Designing a minibinder against Thermocladium RecB

A phenylalanine on one helix of the recombinase RecB from Thermocladium is the landmark of this site. A leucine and lysines share its helix, and beside them runs a β-strand whose backbone is available for pairing. Nothing here was tested for binding, and every structure and outcome comes from prediction.

The target sequence, possibly a single domain of the protein, was: MKCDIVVVVNNVSSVTRLLDFVKMIYGFGVRNLVLTRVYGAAAQQGIGEAFKVALKYSSSLLVLPDVSDAINLLVPDKIIVLKRRGEASTDLMSAVEGAGKIMIIVDGSDQETRAPNSIAAYSTQFNVGGLAMLAIGLDKLMQCLNNS

The starting minibinder, 93 residues long, was: SLPLWEVIKKMRKKLKEYLKELKGKSIKEIEKAGKEFIEKKLKEEYGFKNVEVIAMPIIADDDDDILFGFEVKIGSYEFLIFAPENKIKFKIQ

The two are predicted to dock like this:
């Protein structure tokens, strides 16, 4: 399956956590990243560092106020929110099946992120937090990323 | 008006062509020229108001190449504009 993927990380307040997401996402070969609802030290000190990482990877970085801004700007064909297995309606690989442009949204602080017209999907049966859930999800999607 | 994402893509192409004309100039000269170019195009060609552009400190990659990037803010939206596929490369020193 060929996929066009954009990742949205929502709700990040720590510089370290912000940069962990950014470096991991670009490391998997995702080229389009959106940060939404960036607060605290992440907003004050982390956004500039995230832009430096994006430049190093020659990749897209958008910093927007909220998830709705990302959806309205990028107009994805499918919107997927990564959740724990007990909170999801399907697995990630089933959710992305047959899709064109896919937006994958993860909460950066392990809280609830809501998005209109979205599918709640899990990448793993284990409760391992958003950073790990996204990493596992991106690893399973490797064949899609190889075609971007 | 064009969607912002399309403006970003067009600006990346315009910047790439413009930076080629600046080969041989100092880092500070390129940063200033690039910043002014982006501000002018966004304001005059695309009609944006309240445009703020900051030339990013360029970090050399493993091959001594210098990558030029510009952090752009339009209202609450922030994004990166740079020369994407054919990086403008200068030797350090």

In the starting model, the binder's third strand lay along the target's strand, with a backbone hydrogen bond from binder Glu78 to target Val63. The binder's sheet covered the target's Phe51, Lys52 and Leu55, while its first helix reached toward target Leu73 and Leu74. All mutations below are in the binder. Each design was made from the current lead and compared with it, beginning with the starting sequence.

1. Pro57Ala sharply reduced predicted binding. Pro57, in the binder's first strand, had rested against target Lys52, and with alanine there the complex could not be modelled reliably. Proline restricts the backbone as well as offering a nonpolar ring, so the substitution may have changed the shape of the strand facing the target helix.

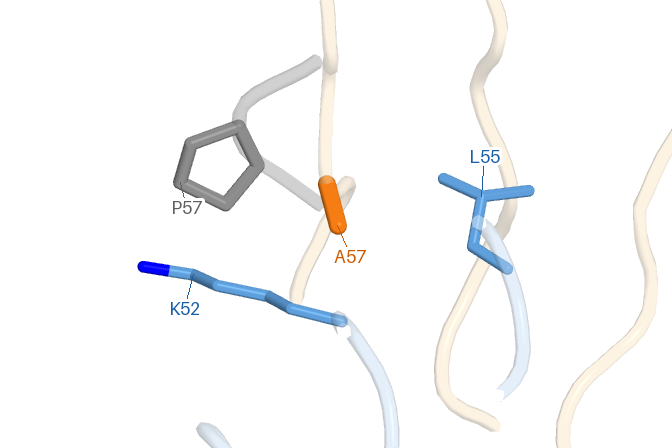
Pro57Ala near target Lys52 and Leu55, with the old side chain in gray, the new one in orange and the target's residues in blue. These views use one predicted model apiece and draw its polar contacts as dashes; the discussion ignores those that don't recur across predictions.

2. Glu71Gln and Leu80Met, made together, were strongly disfavored by the calculation. Glu71, in the second strand, had lain against target Phe51, and Leu80, in the third, had fitted among target Phe51, Ala54 and Leu55. No dependable binding mode emerged. The design removed a charge and replaced a branched side chain with a more flexible one, and either change could have been responsible.

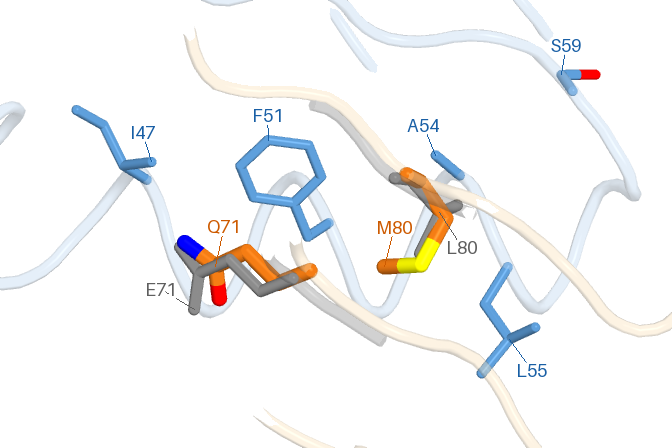
Leu80Met and Glu71Gln, shown with target Ile47, Phe51, Ala54, Leu55 and Ser59.

3. With Glu71Phe, computed binding went down steeply. Two aromatic rings can pack well together, but exchanging the glutamate beside target Phe51 for phenylalanine left the binder's placement uncertain. A rigid, bulky ring probably could not use the space that the flexible glutamate had occupied.

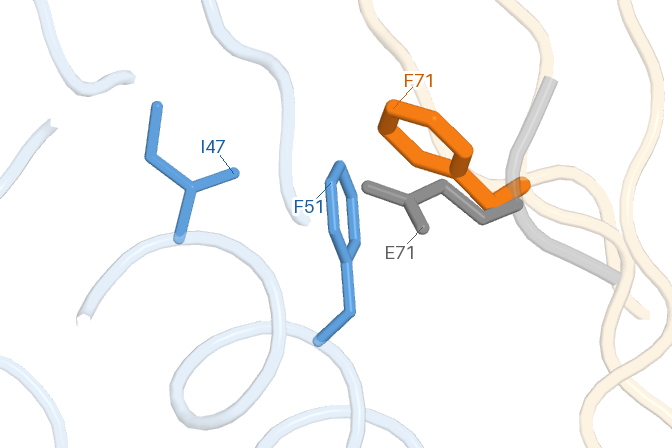
Glu71Phe beside target Ile47 and Phe51.

4. The Phe82Lys design was expected to be a weaker binder. From the loop after the third strand, Phe82 had covered target Leu55, Ser58 and Ser59. Lysine still reached Leu55 and Ser58 but not Ser59, and binder Trp5 also lost touch with target Ser60. A narrow, charged side chain was presumably a poorer cover for this patch than a flat ring.

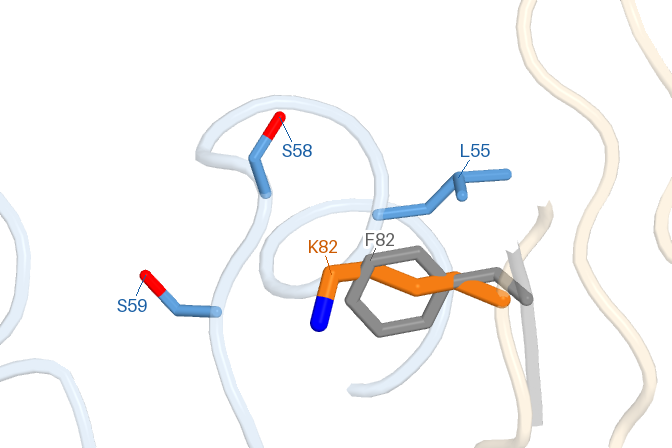
Phe82Lys with target Leu55, Ser58 and Ser59.

5. Gly69Lys underperformed in silico by a wide margin. Gly69, in the second strand, had only grazed target Leu55, yet the lysine variant could not be docked with any certainty. The absence of a side chain may have been the point, leaving room for the target helix to lie close to the sheet.

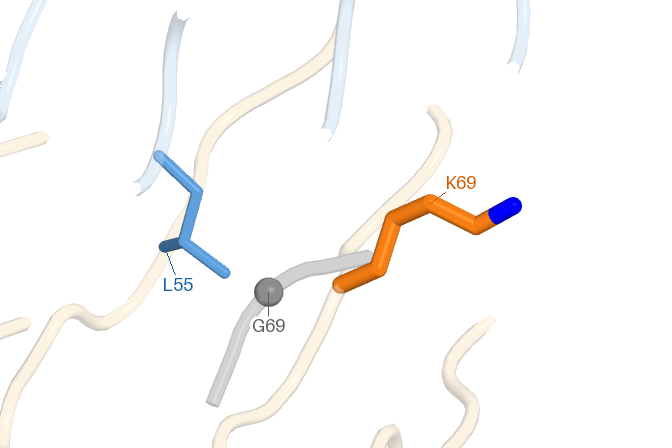
Gly69Lys next to target Leu55.

6. Met56Gly left predicted binding essentially unchanged. Met56, in the first strand, had touched target Phe51 and Lys52, whereas glycine made no lasting contact. Binder Pro57 also let go of Lys52, but Ile58 picked up Lys52 and Leu55, and Ala60 reached Leu55. These new contacts may have offset the loss of the methionine. The mutation was not kept.

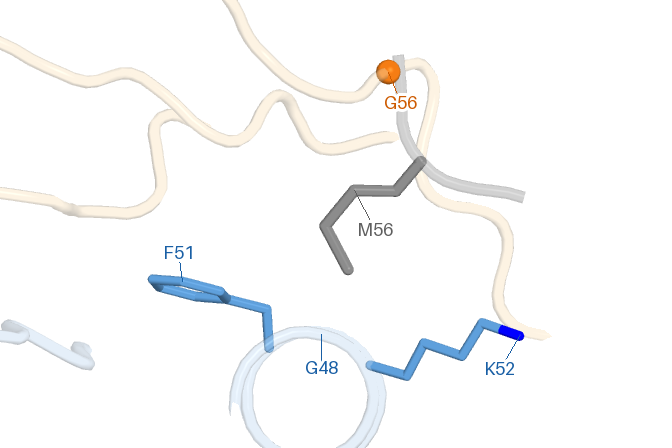
Met56Gly facing target Gly48, Phe51 and Lys52.

7. The calculation heavily disfavored Gly69Trp. Where glycine had just brushed target Leu55, the indole gave no credible complex. Lysine and tryptophan differ greatly in chemistry, so their shared result suggested a shortage of space at this position.

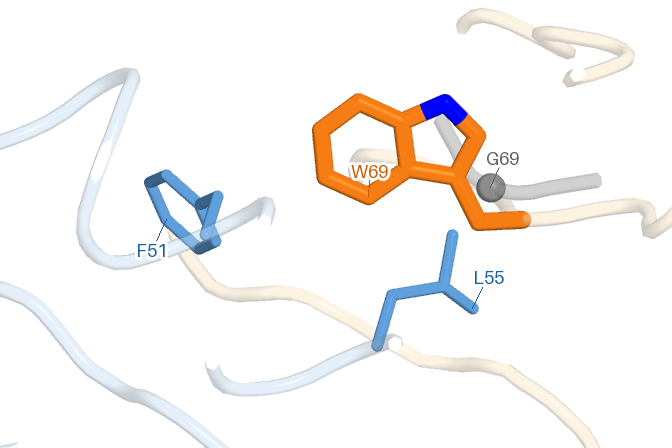
Gly69Trp with target Phe51 and Leu55.

8. Phe68Ile improved predicted binding, and this design became the current lead. Both side chains at this second-strand position made only glancing contact with target Leu55, and the differences lay elsewhere. Binder Met56 gained Leu55, and Ile58 gained Leu55 and Lys56, while the contacts of binder Trp5 with target Ser60 and of binder Pro57 with target Lys52 disappeared. Isoleucine is β-branched and suits strands, so it may have acted indirectly, adjusting how the sheet met the target helix.

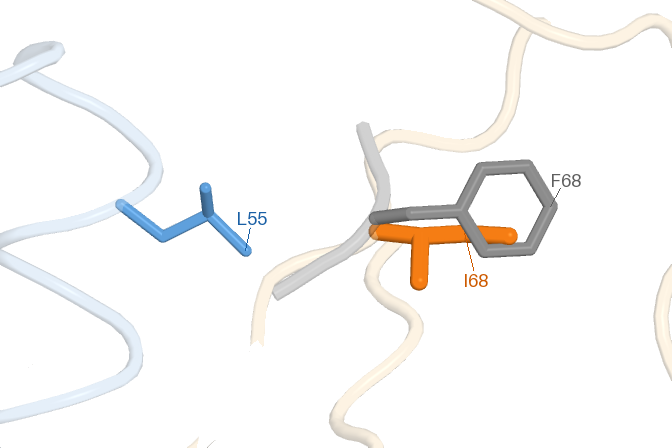
Phe68Ile near target Leu55.

9. Computed binding fell a long way with Ile8Val. Ile8, in the first helix, had been in marginal contact with target Leu62. Valine did not maintain this, and binder Met56 lost its contact with target Leu55. These small changes hardly account for the size of the effect, and Ile8 may also have supported the binder's own packing.

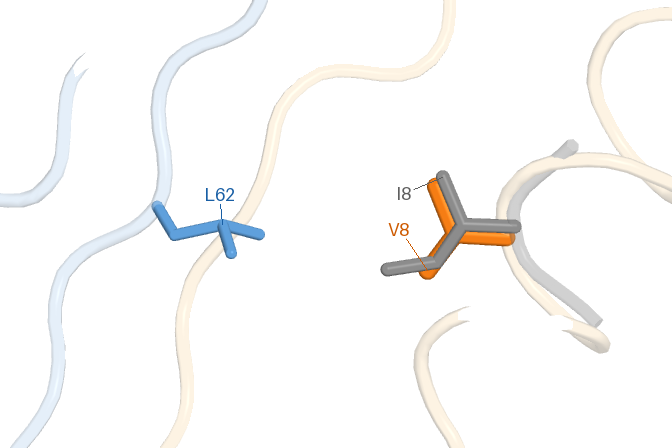
Ile8Val opposite target Leu62.

10. Glu71Ser reduced predicted binding. Serine still touched target Phe51, as glutamate had, but the contact between binder Met56 and target Leu55 was again lost. A short side chain likely offered less surface to the aromatic ring.

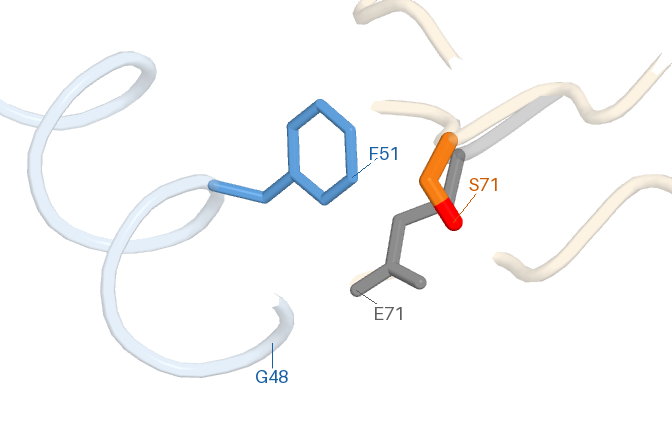
Glu71Ser with target Gly48 and Phe51.

11. Glu71Arg outperformed the current lead in silico and took its place, carrying Ile68 forward. Arginine lay against target Phe51 just as glutamate had, so the contacts alone did not explain the gain. Its long aliphatic stem and flat guanidinium group can both pack on an aromatic ring, possibly with a cation–π interaction. That would fit the poorer predictions for short serine and for rigid, uncharged phenylalanine.

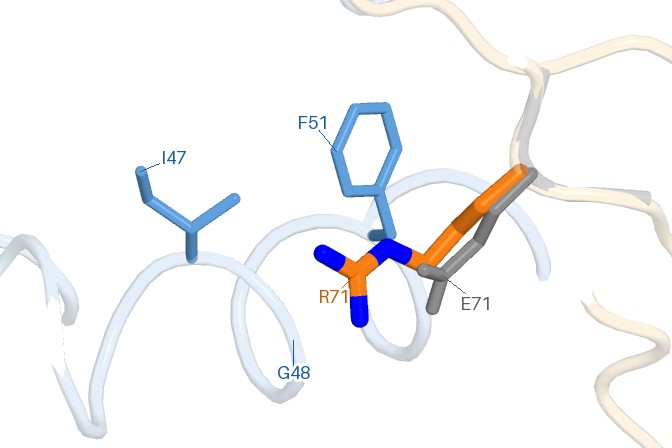
Glu71Arg alongside target Ile47, Gly48 and Phe51.

12. Glu78Gln made no real difference to computed binding and was not retained. Glutamine preserved both the packing on target Phe51 and the backbone hydrogen bond to target Val63, and binder Lys87 gained a contact with target Ser58. Strand pairing uses main-chain atoms, which may explain why a similarly shaped side chain served as well without the charge.

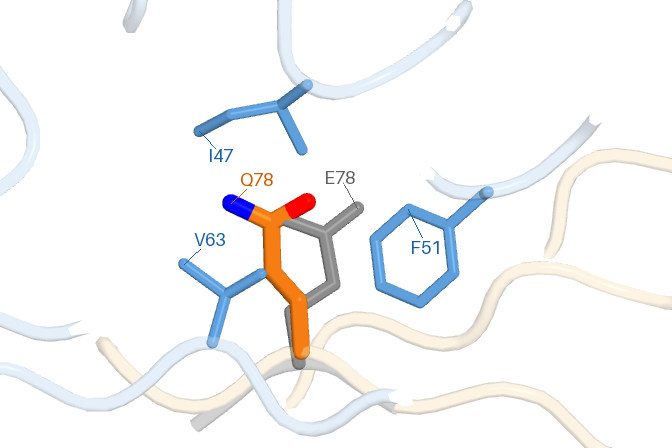
Glu78Gln with target Ile47, Phe51 and Val63.

13. The combination of Trp5Pro and Phe79Met was favored by the calculation and became the current lead. In the previous lead, Trp5 of the first helix had packed against target Leu62 and Leu74, whereas proline sat against Leu73. In the third strand, Phe79 had rested on target Leu62, and methionine only skimmed Phe51, Leu61 and Leu62. Binder Leu67 also lost target Leu55, and binder Phe82 lost target Ser59. Removing aromatic bulk may have let the two strands settle together, and proline is often tolerated near the start of a helix. Neither mutation was tested alone, so the credit could not be divided.

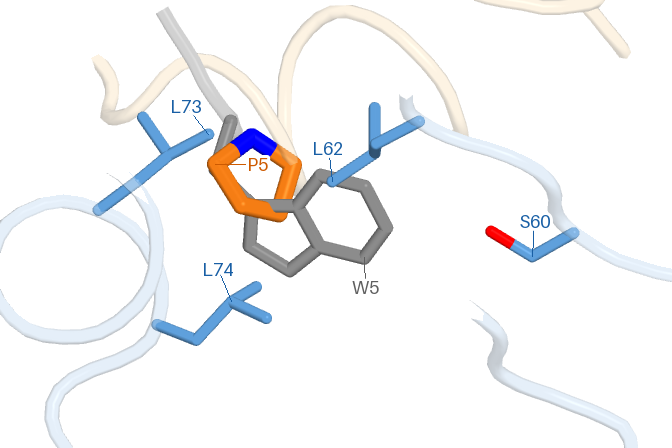
Trp5Pro among target Ser60, Leu62, Leu73 and Leu74.

14. The design with Ile58Leu and Met79Trp was expected to be a much weaker binder. Ile58 had spanned target Lys52, Leu55 and Lys56, and leucine missed Lys52. Tryptophan packed more firmly on target Leu62 than methionine had, and binder Leu67 regained target Leu55, but binder Tyr77 no longer packed against target Asp69. The large ring may have disturbed the paired strands, or leucine may have fitted the helix less well. The design could not separate these possibilities.

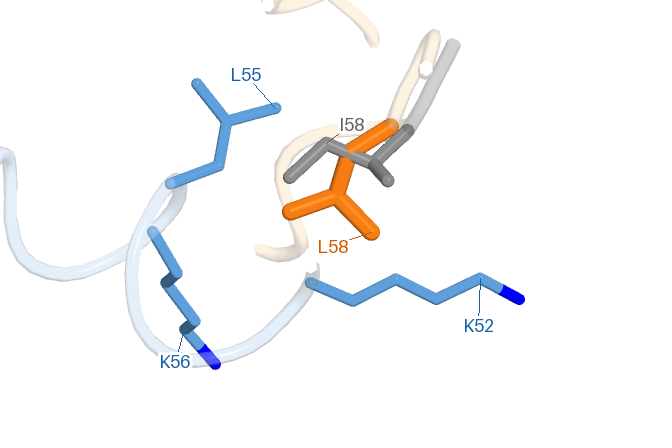
Ile58Leu against target Lys52, Leu55 and Lys56.

15. Predicted binding dropped sharply with Ile68Ala and Phe82Leu. Alanine, like isoleucine, stayed at the fringe of target Leu55, while leucine at position 82 kept target Ser58 but gave up Leu55. Binder Leu67 gained contacts with both, and binder Ile58 lost target Lys52 and Lys56. Shrinking the two side chains apparently shifted the sheet on the helix, although neither can be blamed individually.

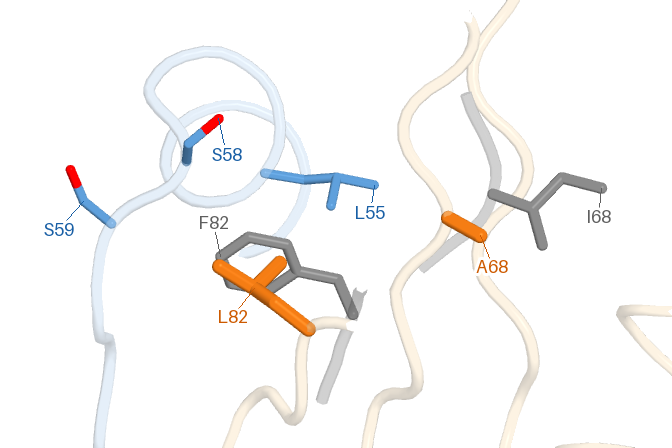
Phe82Leu and Ile68Ala, shown with target Leu55, Ser58 and Ser59.

16. Glu78Gln, now made in the lead containing Pro5 and Met79, again left predicted binding about level. Glutamine lost the packing on target Val63 but kept the backbone hydrogen bond to it and the contact with target Phe51. The charge seemed dispensable in this background too, and the lead kept its glutamate.

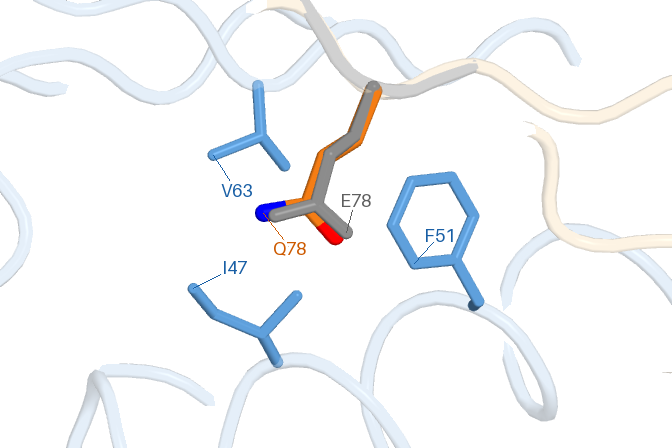
Glu78Gln beside target Ile47, Phe51 and Val63.

17. Gly69Trp, repeated on the current lead, greatly underperformed in silico. The glycine had still been only just in reach of target Leu55, and tryptophan once more yielded no trustworthy arrangement of the two chains. The intervening mutations had apparently opened no room for it.

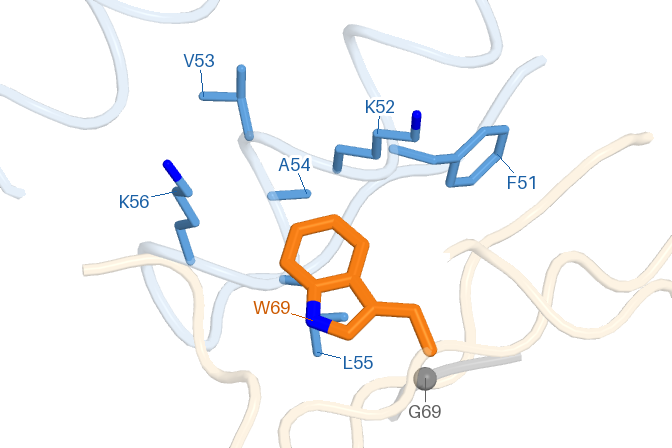
Gly69Trp laid onto the earlier design's pose, with target Phe51, Lys52, Val53, Ala54, Leu55 and Lys56.

18. With Ile8Thr, computed binding went down. Threonine, like valine, failed to keep the light contact with target Leu62. Both are shorter than isoleucine, which suggests that reach mattered here. The contacts did not explain why the polar threonine cost less, and the two mutations were made in different leads.

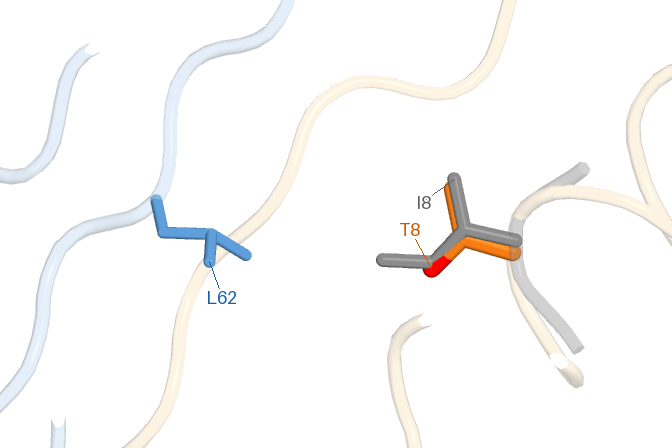
Ile8Thr near target Leu62.

The best design overall was design 13, which carried Trp5Pro, Phe68Ile, Glu71Arg and Phe79Met. It was expected to be a much stronger binder than the starting sequence, and its interface was modelled with confidence.

Its sequence was: SLPLPEVIKKMRKKLKEYLKELKGKSIKEIEKAGKEFIEKKLKEEYGFKNVEVIAMPIIADDDDDILIGFRVKIGSYEMLIFAPENKIKFKIQ

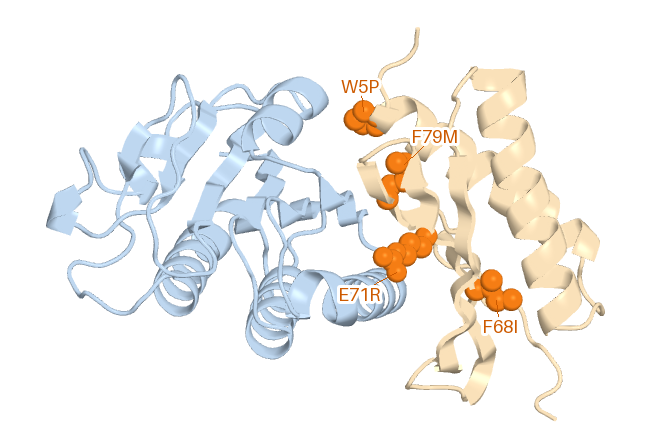
The whole final complex, with the target in pale blue, the binder in pale orange and the side chains that differ from the start as orange spheres.

Taken together, the predictions favored a binder that paired with the target's strand and laid its sheet over the neighboring helix. In the final model, the backbones of binder Glu78 and Leu80 hydrogen-bonded to target Val63 and Leu61, respectively, and glutamine did about as well as glutamate at position 78. Target Phe51 was surrounded by binder Met56, Arg71, Glu78 and Leu80, with long, flexible arginine the preferred residue at 71. Target Leu55 was covered by the hydrophobic Ile58, Leu80 and Phe82, and isoleucine was favored over phenylalanine at nearby binder position 68. At the edges, binder Tyr77 packed on target Leu64 and Pro65 and hydrogen-bonded to Asp69, binder Asp61 formed a salt bridge with target Lys56, and binder Leu4 and Pro5 met target Leu73. The predictions favored the smaller Pro5 and Met79 as a pair over the original aromatics. They argued against bulky side chains in place of Gly69, shortening Ile8, alanine in place of Pro57, phenylalanine or serine at 71, and lysine at 82.